Client: My target is a pyridoxamine 5'-phosphate oxidase N-terminal domain-containing protein from Actinomycetes: MITELGEGKYLLLTTFRKDGTPVPTPVWVVPGESDDVIYAWSARDTGKVKRIRRNGDVEIGPCDVRGNPKGASVKAHAALVDDDESDVVRSRISKKYGLFGWFTVFGSKLRRGRTGSVGIRITGAS

My starting design is an antibody Fv, numbered sequentially along each chain: VH: EVQLVQSGAEVKKPGASVKVSCKASGYTIRVYLFHWVRQAPGQGLEWIGYIFPGARKTTYRRKFQGRVTMTADTSTSTVYMELSSLRSEDTAVYYCARNDVEGLPPFEDYWGQGTLVTVSS VL: DVQVTQSPSSLSASVGDRVTITCRSSQSLDEKSALNGLSWYLHKPGKAPQLLIYEISVRASGVPDRFSGSGSGTDFTLTISSLQPEDFATYYCQQGYSVPFTFGQGTKVEIK

Computed backbone of the complex, before any changes:
């Protein structure tokens, strides 16, 4: 059950290169529809998105804004969601992170368009 | 390095208006948030408001509503703050400051050099 | 509106002293909805304000590790572990959490 990680300020999302090298990145996060689902959000043209397309096995844990861990990481599964679902994720990010969330989501649309960013569904590994 | 270059000092009479500029060299301003902050002599820092040029969104502190207007010119990468109906207590150094709205990079805080506005009879 | 109140309003200290400045908000700050969160600035006459700490405890780029921030809820602290000659200035806390983004009254740190 990972829902508490969706309530925190930042999520440390660790994706893996082909050779197994971990790549931890801090992301914004929102709770999902159940105890075992959370959502993150990312620009589409990033290494973490490429890595998730190839291999959705990830680790997640709490962190500060610079990605310094604040607790233990757990195993999880990540998958990209479609554009309609990504709209929902962006709306929830905008609401959760207040004024800065709104500016960041809107700024992303100005720079990259609607499809330049994508939601990431994360489910527990159990 | 990013710089914000503000217009020069101004001397105004009570009842006049002043328009301070803040030029953001070498990049588009549409994706940044700009704040205006002032410091009157012997006083602390006071937030006035912000403008987000990309959304054409402004927000002003209540005490300045009706007297302040913030605008942006994206073709010259310049933001402006105009304060009208000036009073002697509006004598202050006025700063612009920029926030990046790109998400989770380390926060970068860029300030203009300040513009002294003196209101005297 | 969220008010933030600093104490003390001024203090005298010597180089090498540990300095503590407090900031109290009129209501609890929600860590998740923050432009900068609770931040601390250093300001010298004739210069622009300089960000020291944001999000309560994260040092801004280039800020020496003698500066630290802490706190939660309504009570926050800036600590300078060993005061240096360049640290004599006025310090402000700011809540960057909800509009209007209010500053504290300032704390002037003077050479003893």
């Amino acid at each position: 059950m990972i829902t508490e990680l969706g309530e925190g300020k930042y999520l440390l999302l660790t994706t893996f290169r082909k050779d197994g090298t971990p790549v931890p990145t801090p992301v914004w996060v929102v709770p999902g529809e159940s105890d075992d689902v959370i959502y993150a959000w990312s620009a589409r043209d990033t290494g973490k998105v490429k890595r998730i397309r190839r291999n959705g096995d990830v680790e997640i844990g709490p962190c500060d804004v610079r990605g310094n861990p604040k607790g233990a990481s757990v195993k999880a599964h990540a998958a990209l969601v479609d554009d309609d679902e990504s709209d929902v994720v962006r709306s929830r990010i905008s609401k959760k992170y207040g004024l800065f969330g709104w500016f960041t989501v809107f700024g992303s649309k100005l720079r990259r368009g609607r499809t330049g960013s994508v939601g990431i569904r994360i489910t527990g590994a159990s | 390095e990013v710089q914000l270059v503000q217009s020069g000092a101004e001397v105004k009479k009570p009842g006049a208006s002043v328009k301070v500029s803040c030029k953001a060299s070498g990049y588009t301003i549409r994706v940044y948030l700009f704040h205006w902050v002032r410091q009157a002599p012997g006083q602390g820092l006071e937030w006035i408001g912000y403008i987000f040029p990309g959304a054409r969104k402004t927000t002003y502190r209540r005490k300045f509503q009706g007297r302040v207007t913030m605008t942006a010119d994206t073709s010259t990468s310049t933001v402006y703050m105009e304060l009208s109906s000036l009073r002697s207590e509006d004598t202050a150094v006025y700063y612009c400051a920029r926030n990046d709205v790109e998400g989770l990079p380390p926060f970068e805080d860029y300030w203009g050099q300040g513009t002294l506005v003196t209101v005297s009879s | 509106d969220v008010q933030v109140t600093q104490s003390p309003s001024s203090l005298s200290a010597s180089v090498g002293d540990r300095v503590t400045i407090t900031c109290r908000s009129s209501q609890s700050l929600d860590e998740k909805s923050a432009l900068n969160g609770l931040s601390w600035y250093l300001h010298k006459p004739g210069k622009a304000p300089q960000l020291l700490i944001y999000e309560i405890s994260v040092r801004a780029s280039g800020v020496p590790d003698r500066f630290s921030g802490s706190g939660s809820g309504t009570d926050f602290t800036l600590t300078i572990s060993s005061l240096q000659p360049e640290d004599f200035a006025t310090y402000y806390c700011q809540q960057g959490y909800s509009v209007p983004f209010t500053f504290g009254q300032g704390t002037k740190v003077e050479i003893k």

How does it sit?

Consultant: All structures and binding outcomes here are computed predictions, not measurements. Heavy-chain L33, Y50, F52 and V101 gather around target F103, on a hydrophobic helix, while heavy-chain E102 pairs with target R111 and R112. The light chain meets target F100 and the loops carrying K9, Y10, V65 and R66. This is our template until a variant scores above it.

Client: What does heavy-chain G54->Y + light-chain K32->W do?

Consultant: It scores far below the template. The glycine grazes target F106 and L110, and the lysine rests on target K96. Large rings may crowd either spot, but the variant has no reliable pose to inspect.

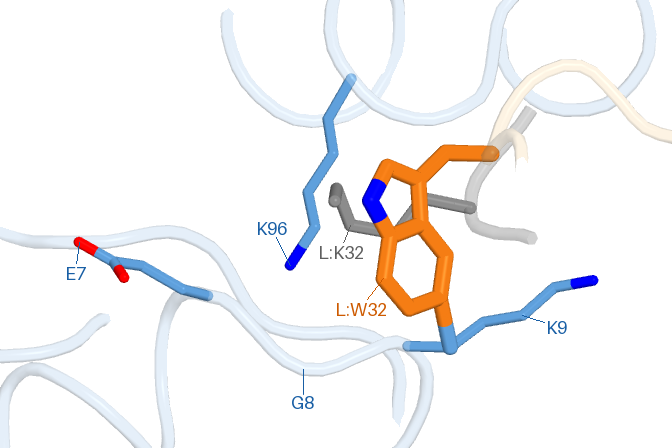
Light-chain K32->W near target E7, K9 and K96, with the old side chain gray, the new one orange and target residues blue. Only one of the repeated predictions is pictured each time, with dashes for its possible hydrogen bonds; the text goes by what most predictions agree on, which may be fewer bonds.

Client: And heavy-chain L104->I + light-chain V58->N?

Consultant: It scores about level, so the template stays. Isoleucine keeps target Y10, V27 and W28 but loses P26, while polar asparagine only skims the target V65 and R66 that valine lies against. The lighter contact appears tolerated.

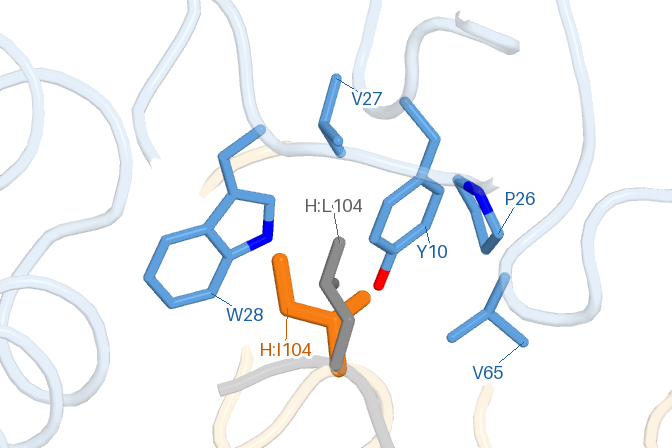
Heavy-chain L104->I beside target Y10, P26, V27 and W28.

Client: How about heavy-chain G103->S + light-chain L35->V?

Consultant: This scores above the template and takes its place. Serine, like glycine, just brushes target T104. Valine keeps target F100 and adds Y97, and light-chain K32 gains a salt bridge to target E7. The shorter hydrophobic side chain may let its loop settle closer, though neither replacement is isolated.

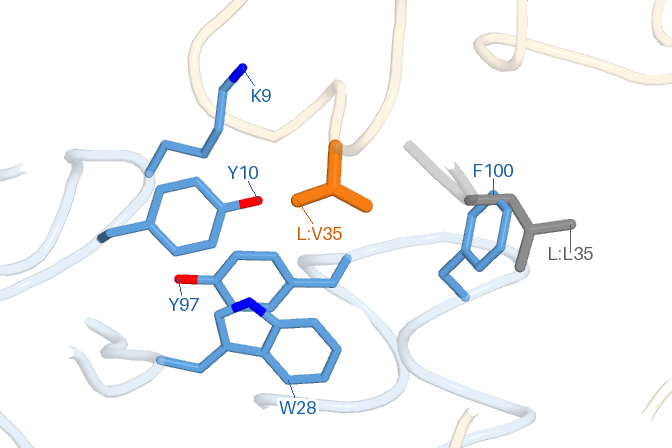
Light-chain L35->V near target Y97 and F100, with the old binder laid onto the new pose.

Client: What happens with heavy-chain Y32->R + G54->T?

Consultant: The variant falls far below the template. The tyrosine has no stable target contact, and the glycine lies just within reach of target F106 and L110. No dependable pose emerges, so disturbed loop shape is only a guess.

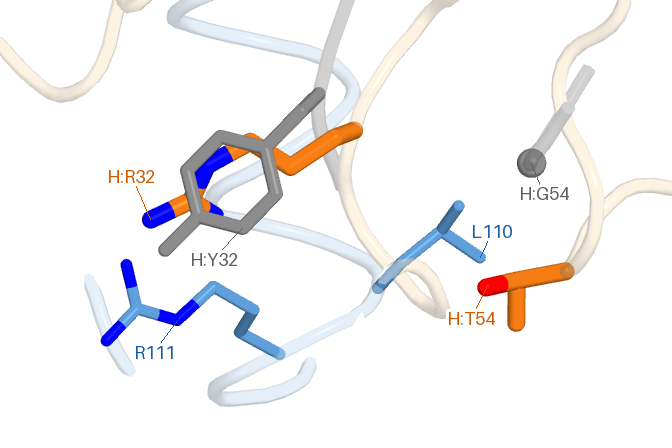
Heavy-chain Y32->R + G54->T near target L110 and R111.

Client: And heavy-chain F52->Y + L104->I?

Consultant: It scores far below the template and cannot be placed with confidence. In the template, the phenylalanine nestles against target W102, F103 and F106, and the leucine against W28. Since isoleucine is tolerated in an earlier pairing, I suspect tyrosine's hydroxyl suits that oily patch poorly.

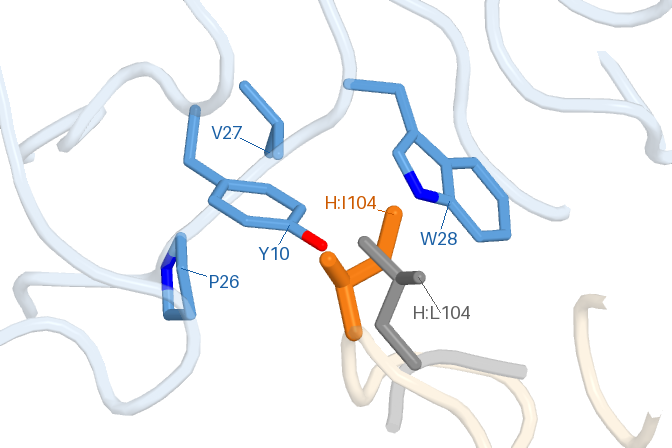
Heavy-chain L104->I with target Y10, P26, V27 and W28.

Client: What about light-chain E55->L + G96->F?

Consultant: That pair scores below the template. Leucine keeps target V65 but gives up glutamate's salt bridge to K9 and hydrogen bond to Y10. The bridge to target E7 also goes. Phenylalanine meets target F100 more fully than glycine, apparently without repaying those polar losses.

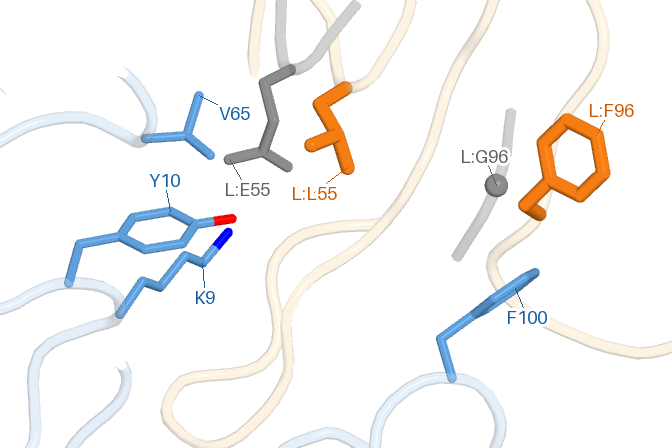
Light-chain E55->L + G96->F among target K9, Y10, V65 and F100.

Client: How does heavy-chain V101->F + S103->E fare?

Consultant: It scores above the template, and both replacements carry forward. Phenylalanine keeps valine's contact with target F103, adds F100 and makes a backbone hydrogen bond to R111. Where serine hardly reaches the target, glutamate forms a salt bridge with target K48 and a hydrogen bond to the A43 backbone. Aromatic packing and charge pairing could both contribute.

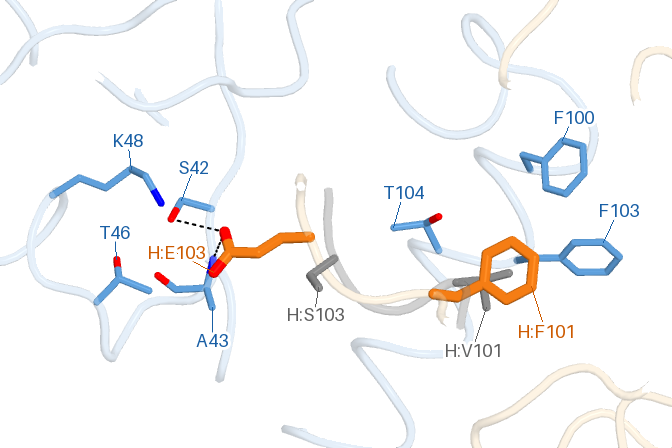
Heavy-chain V101->F + S103->E with target A43, K48, F100 and F103.

Client: And heavy-chain L33->I + light-chain P100->L?

Consultant: The result is below the template. Heavy-chain position 33 touches target F103 either way, and light-chain position 100 has no lasting contact in either form. Light-chain A34 loses its backbone hydrogen bond to target K9, but contacts at the replaced positions don't explain the drop.

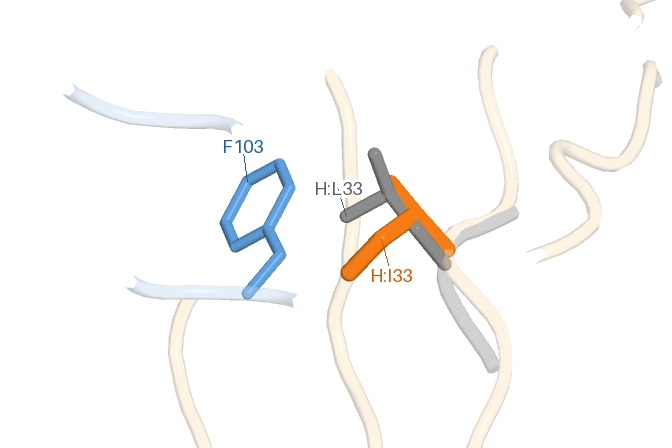
Heavy-chain L33->I beside target F103.

Client: What comes of heavy-chain E103->R + light-chain S33->R?

Consultant: It scores below the template. The heavy-chain arginine loses glutamate's links to target A43 and K48, as expected for a positive charge near lysine. The light-chain arginine lies against target Y97 and G98, more contact than serine makes but seemingly too little to compensate.

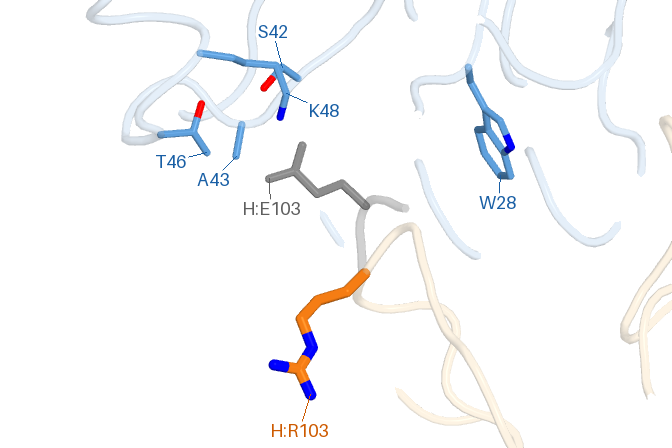
Heavy-chain E103->R near target A43 and K48.

Client: How about heavy-chain F52->W + light-chain V35->Q?

Consultant: This lands far below the template. Tryptophan retains phenylalanine's contacts and adds target G107, but heavy-chain A55 loses target W102. Glutamine keeps target F100 while shedding valine's contacts with W28 and Y97. Extra bulk, a polar group among aromatic rings, or both may be responsible.

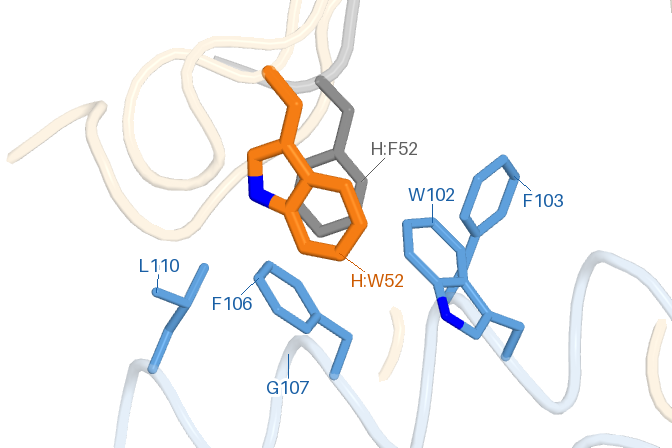
Heavy-chain F52->W against target W102, F103, F106, G107 and L110.

Client: And heavy-chain G54->S + L104->V?

Consultant: It scores below the template. Serine skims target F106 and L110 just as glycine does. Leucine spans target Y10, P26, V27, W28 and V65, whereas valine reaches only P26, suggesting it is too short.

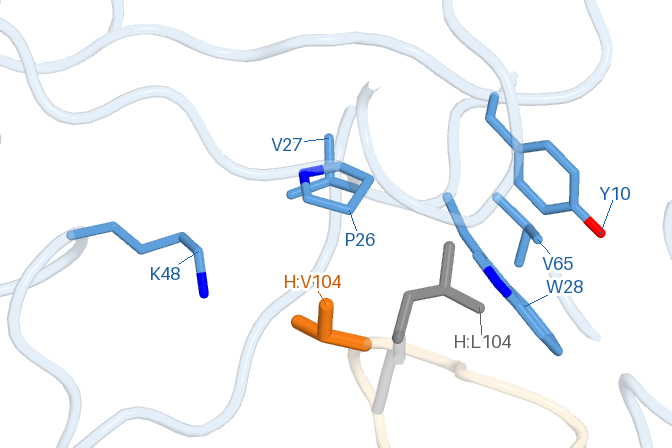
Heavy-chain L104->V among target Y10, P26, W28 and V65.

Client: What does heavy-chain F101->V + light-chain S33->N do?

Consultant: It roughly ties with the template, which stays. Valine keeps target F103 but loses F100 and the hydrogen bond to R111. Asparagine sits more firmly on target K96 than serine does, and heavy-chain F107 picks up target F100. Either these gains compensate, or the ring at heavy-chain position 101 matters less than its contacts suggest.

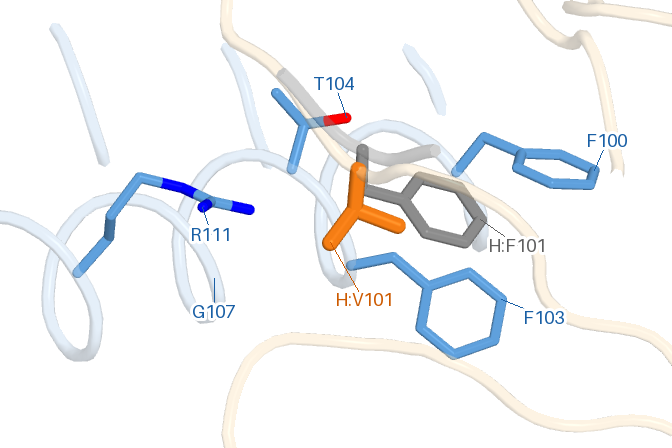
Heavy-chain F101->V near target F100, F103 and R111.

Client: And heavy-chain L104->M + light-chain G96->Y?

Consultant: That variant comes in below the template. Methionine holds target Y10, W28 and V65 but misses P26 and V27. Tyrosine presses on target F100, which glycine only grazes, yet light-chain E55 loses its salt bridge to target K9. The added ring may displace its neighbours.

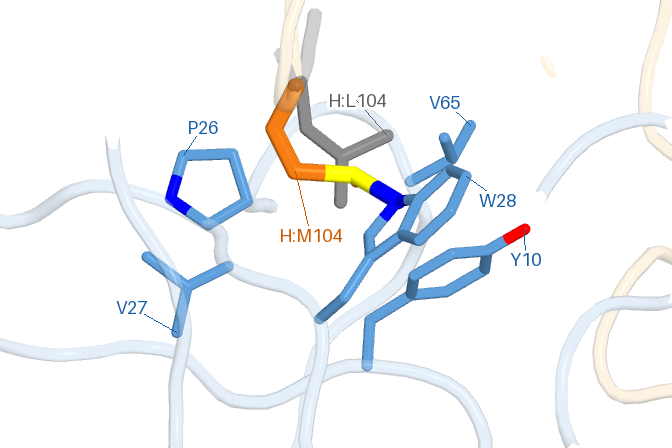
Heavy-chain L104->M with target Y10, P26, V27, W28 and V65.

Client: What about light-chain G37->D + V58->F?

Consultant: It scores above the template and becomes the new one. Glycine has no steady contact, whereas aspartate forms a salt bridge with target K9, alongside light-chain E55. Phenylalanine extends valine's coverage of target V65 and R66 to D64. The added charge and the broader surface are both plausible contributors.

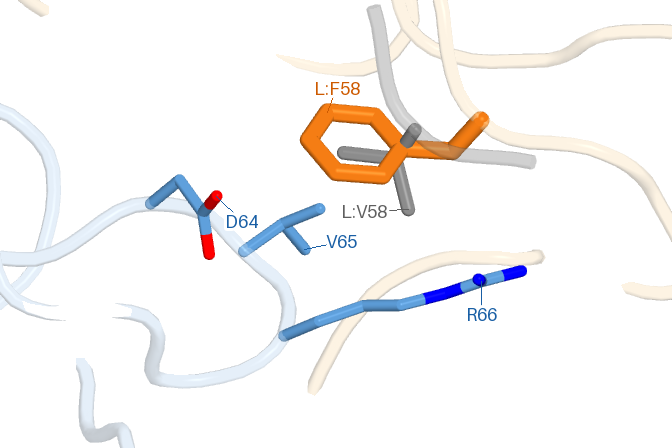
Light-chain V58->F beside target D64, V65 and R66.

Client: How does heavy-chain F101->I + light-chain N36->W fare?

Consultant: It scores below the template. Isoleucine keeps target F103, loses F100 and makes its backbone hydrogen bond to T104 instead of R111. Tryptophan touches target F100 as asparagine does, while heavy-chain F107 loses that contact. Packing around this target ring may suffer.

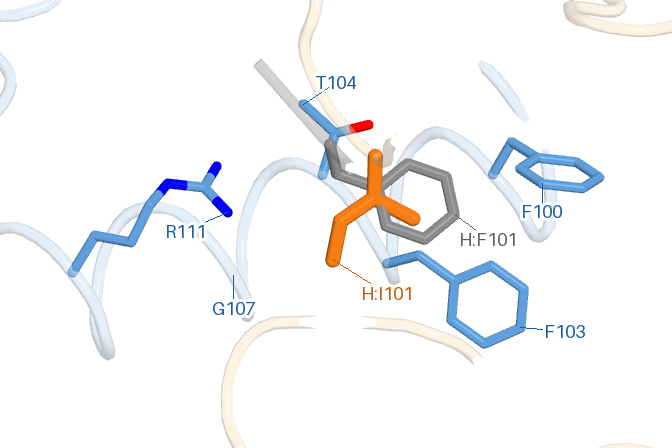
Heavy-chain F101->I near target F100, F103, T104 and R111.

Client: And heavy-chain F101->Q + light-chain G96->Y?

Consultant: This drops far below the template. The phenylalanine covers target F100, F103 and T104, with the glycine at the edge of target F100. Adding polarity and bulk there could spoil the fit, but no trustworthy pose is available to confirm it.

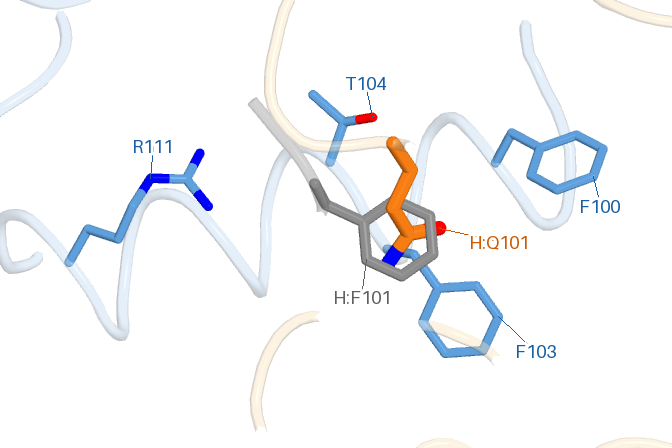
Heavy-chain F101->Q with target F100, F103, T104 and R111.

Client: What happens with light-chain A34->D + F101->I?

Consultant: The pair scores far below the template. Aspartate lies against target K96 and Y97 without alanine's backbone hydrogen bond to K9, and light-chain S33 loses its bond to the target K96 backbone. Isoleucine gives up phenylalanine's contact with target F100 and merely brushes L99. A shifted loop and lost aromatic packing could each hurt.

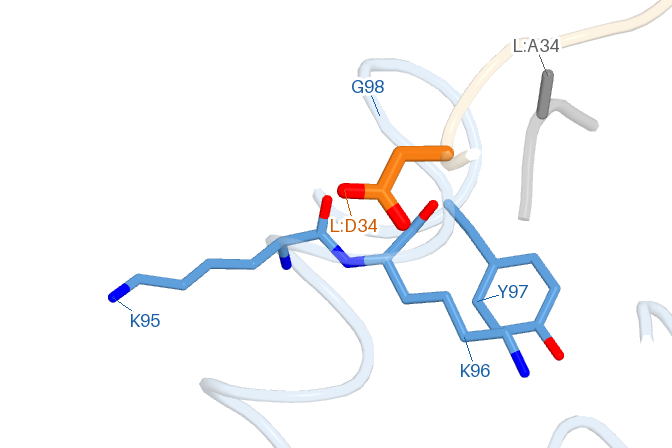
Light-chain A34->D near target K96 and Y97, with the old binder laid onto the new pose.

Client: Which design is best overall?

Consultant: The one carrying heavy-chain V101->F + G103->E and light-chain L35->V + G37->D + V58->F. It scores far above the start, with a confidently predicted interface: VH: EVQLVQSGAEVKKPGASVKVSCKASGYTIRVYLFHWVRQAPGQGLEWIGYIFPGARKTTYRRKFQGRVTMTADTSTSTVYMELSSLRSEDTAVYYCARNDFEELPPFEDYWGQGTLVTVSS VL: DVQVTQSPSSLSASVGDRVTITCRSSQSLDEKSAVNDLSWYLHKPGKAPQLLIYEISFRASGVPDRFSGSGSGTDFTLTISSLQPEDFATYYCQQGYSVPFTFGQGTKVEIK

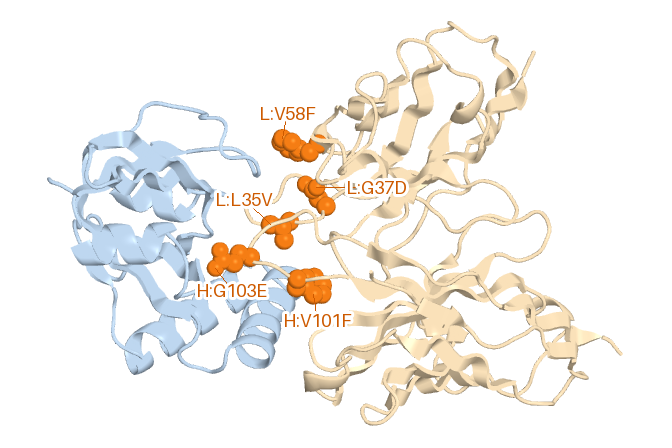
The whole final complex, with the target pale blue, the binder pale orange and side chains that differ from the start as orange spheres.

Client: So what does this target want from a binder?

Consultant: The predictions favor hydrophobic packing flanked by acidic side chains. Heavy-chain F52 and F101 and light-chain V35 and F101 cover the aromatic surface around target F100 and F103, although valine at heavy-chain 101 holds level in one pairing. Heavy-chain 104 suits leucine, perhaps isoleucine, against target Y10 and W28, and light-chain 58 accommodates a ring over target V65. For charge, heavy-chain E102 pairs with target R111 and R112, heavy-chain E103 with target K48, and light-chain D37 and E55 with target K9.

Because replacements come in pairs, individual blame is uncertain. Still, the predictions favor keeping those acids, light-chain A34 and the glycines at heavy-chain 54 and light-chain 96. They argue against larger rings at heavy-chain 52, valine or methionine at heavy-chain 104, and glutamine at heavy-chain 101 or light-chain 35.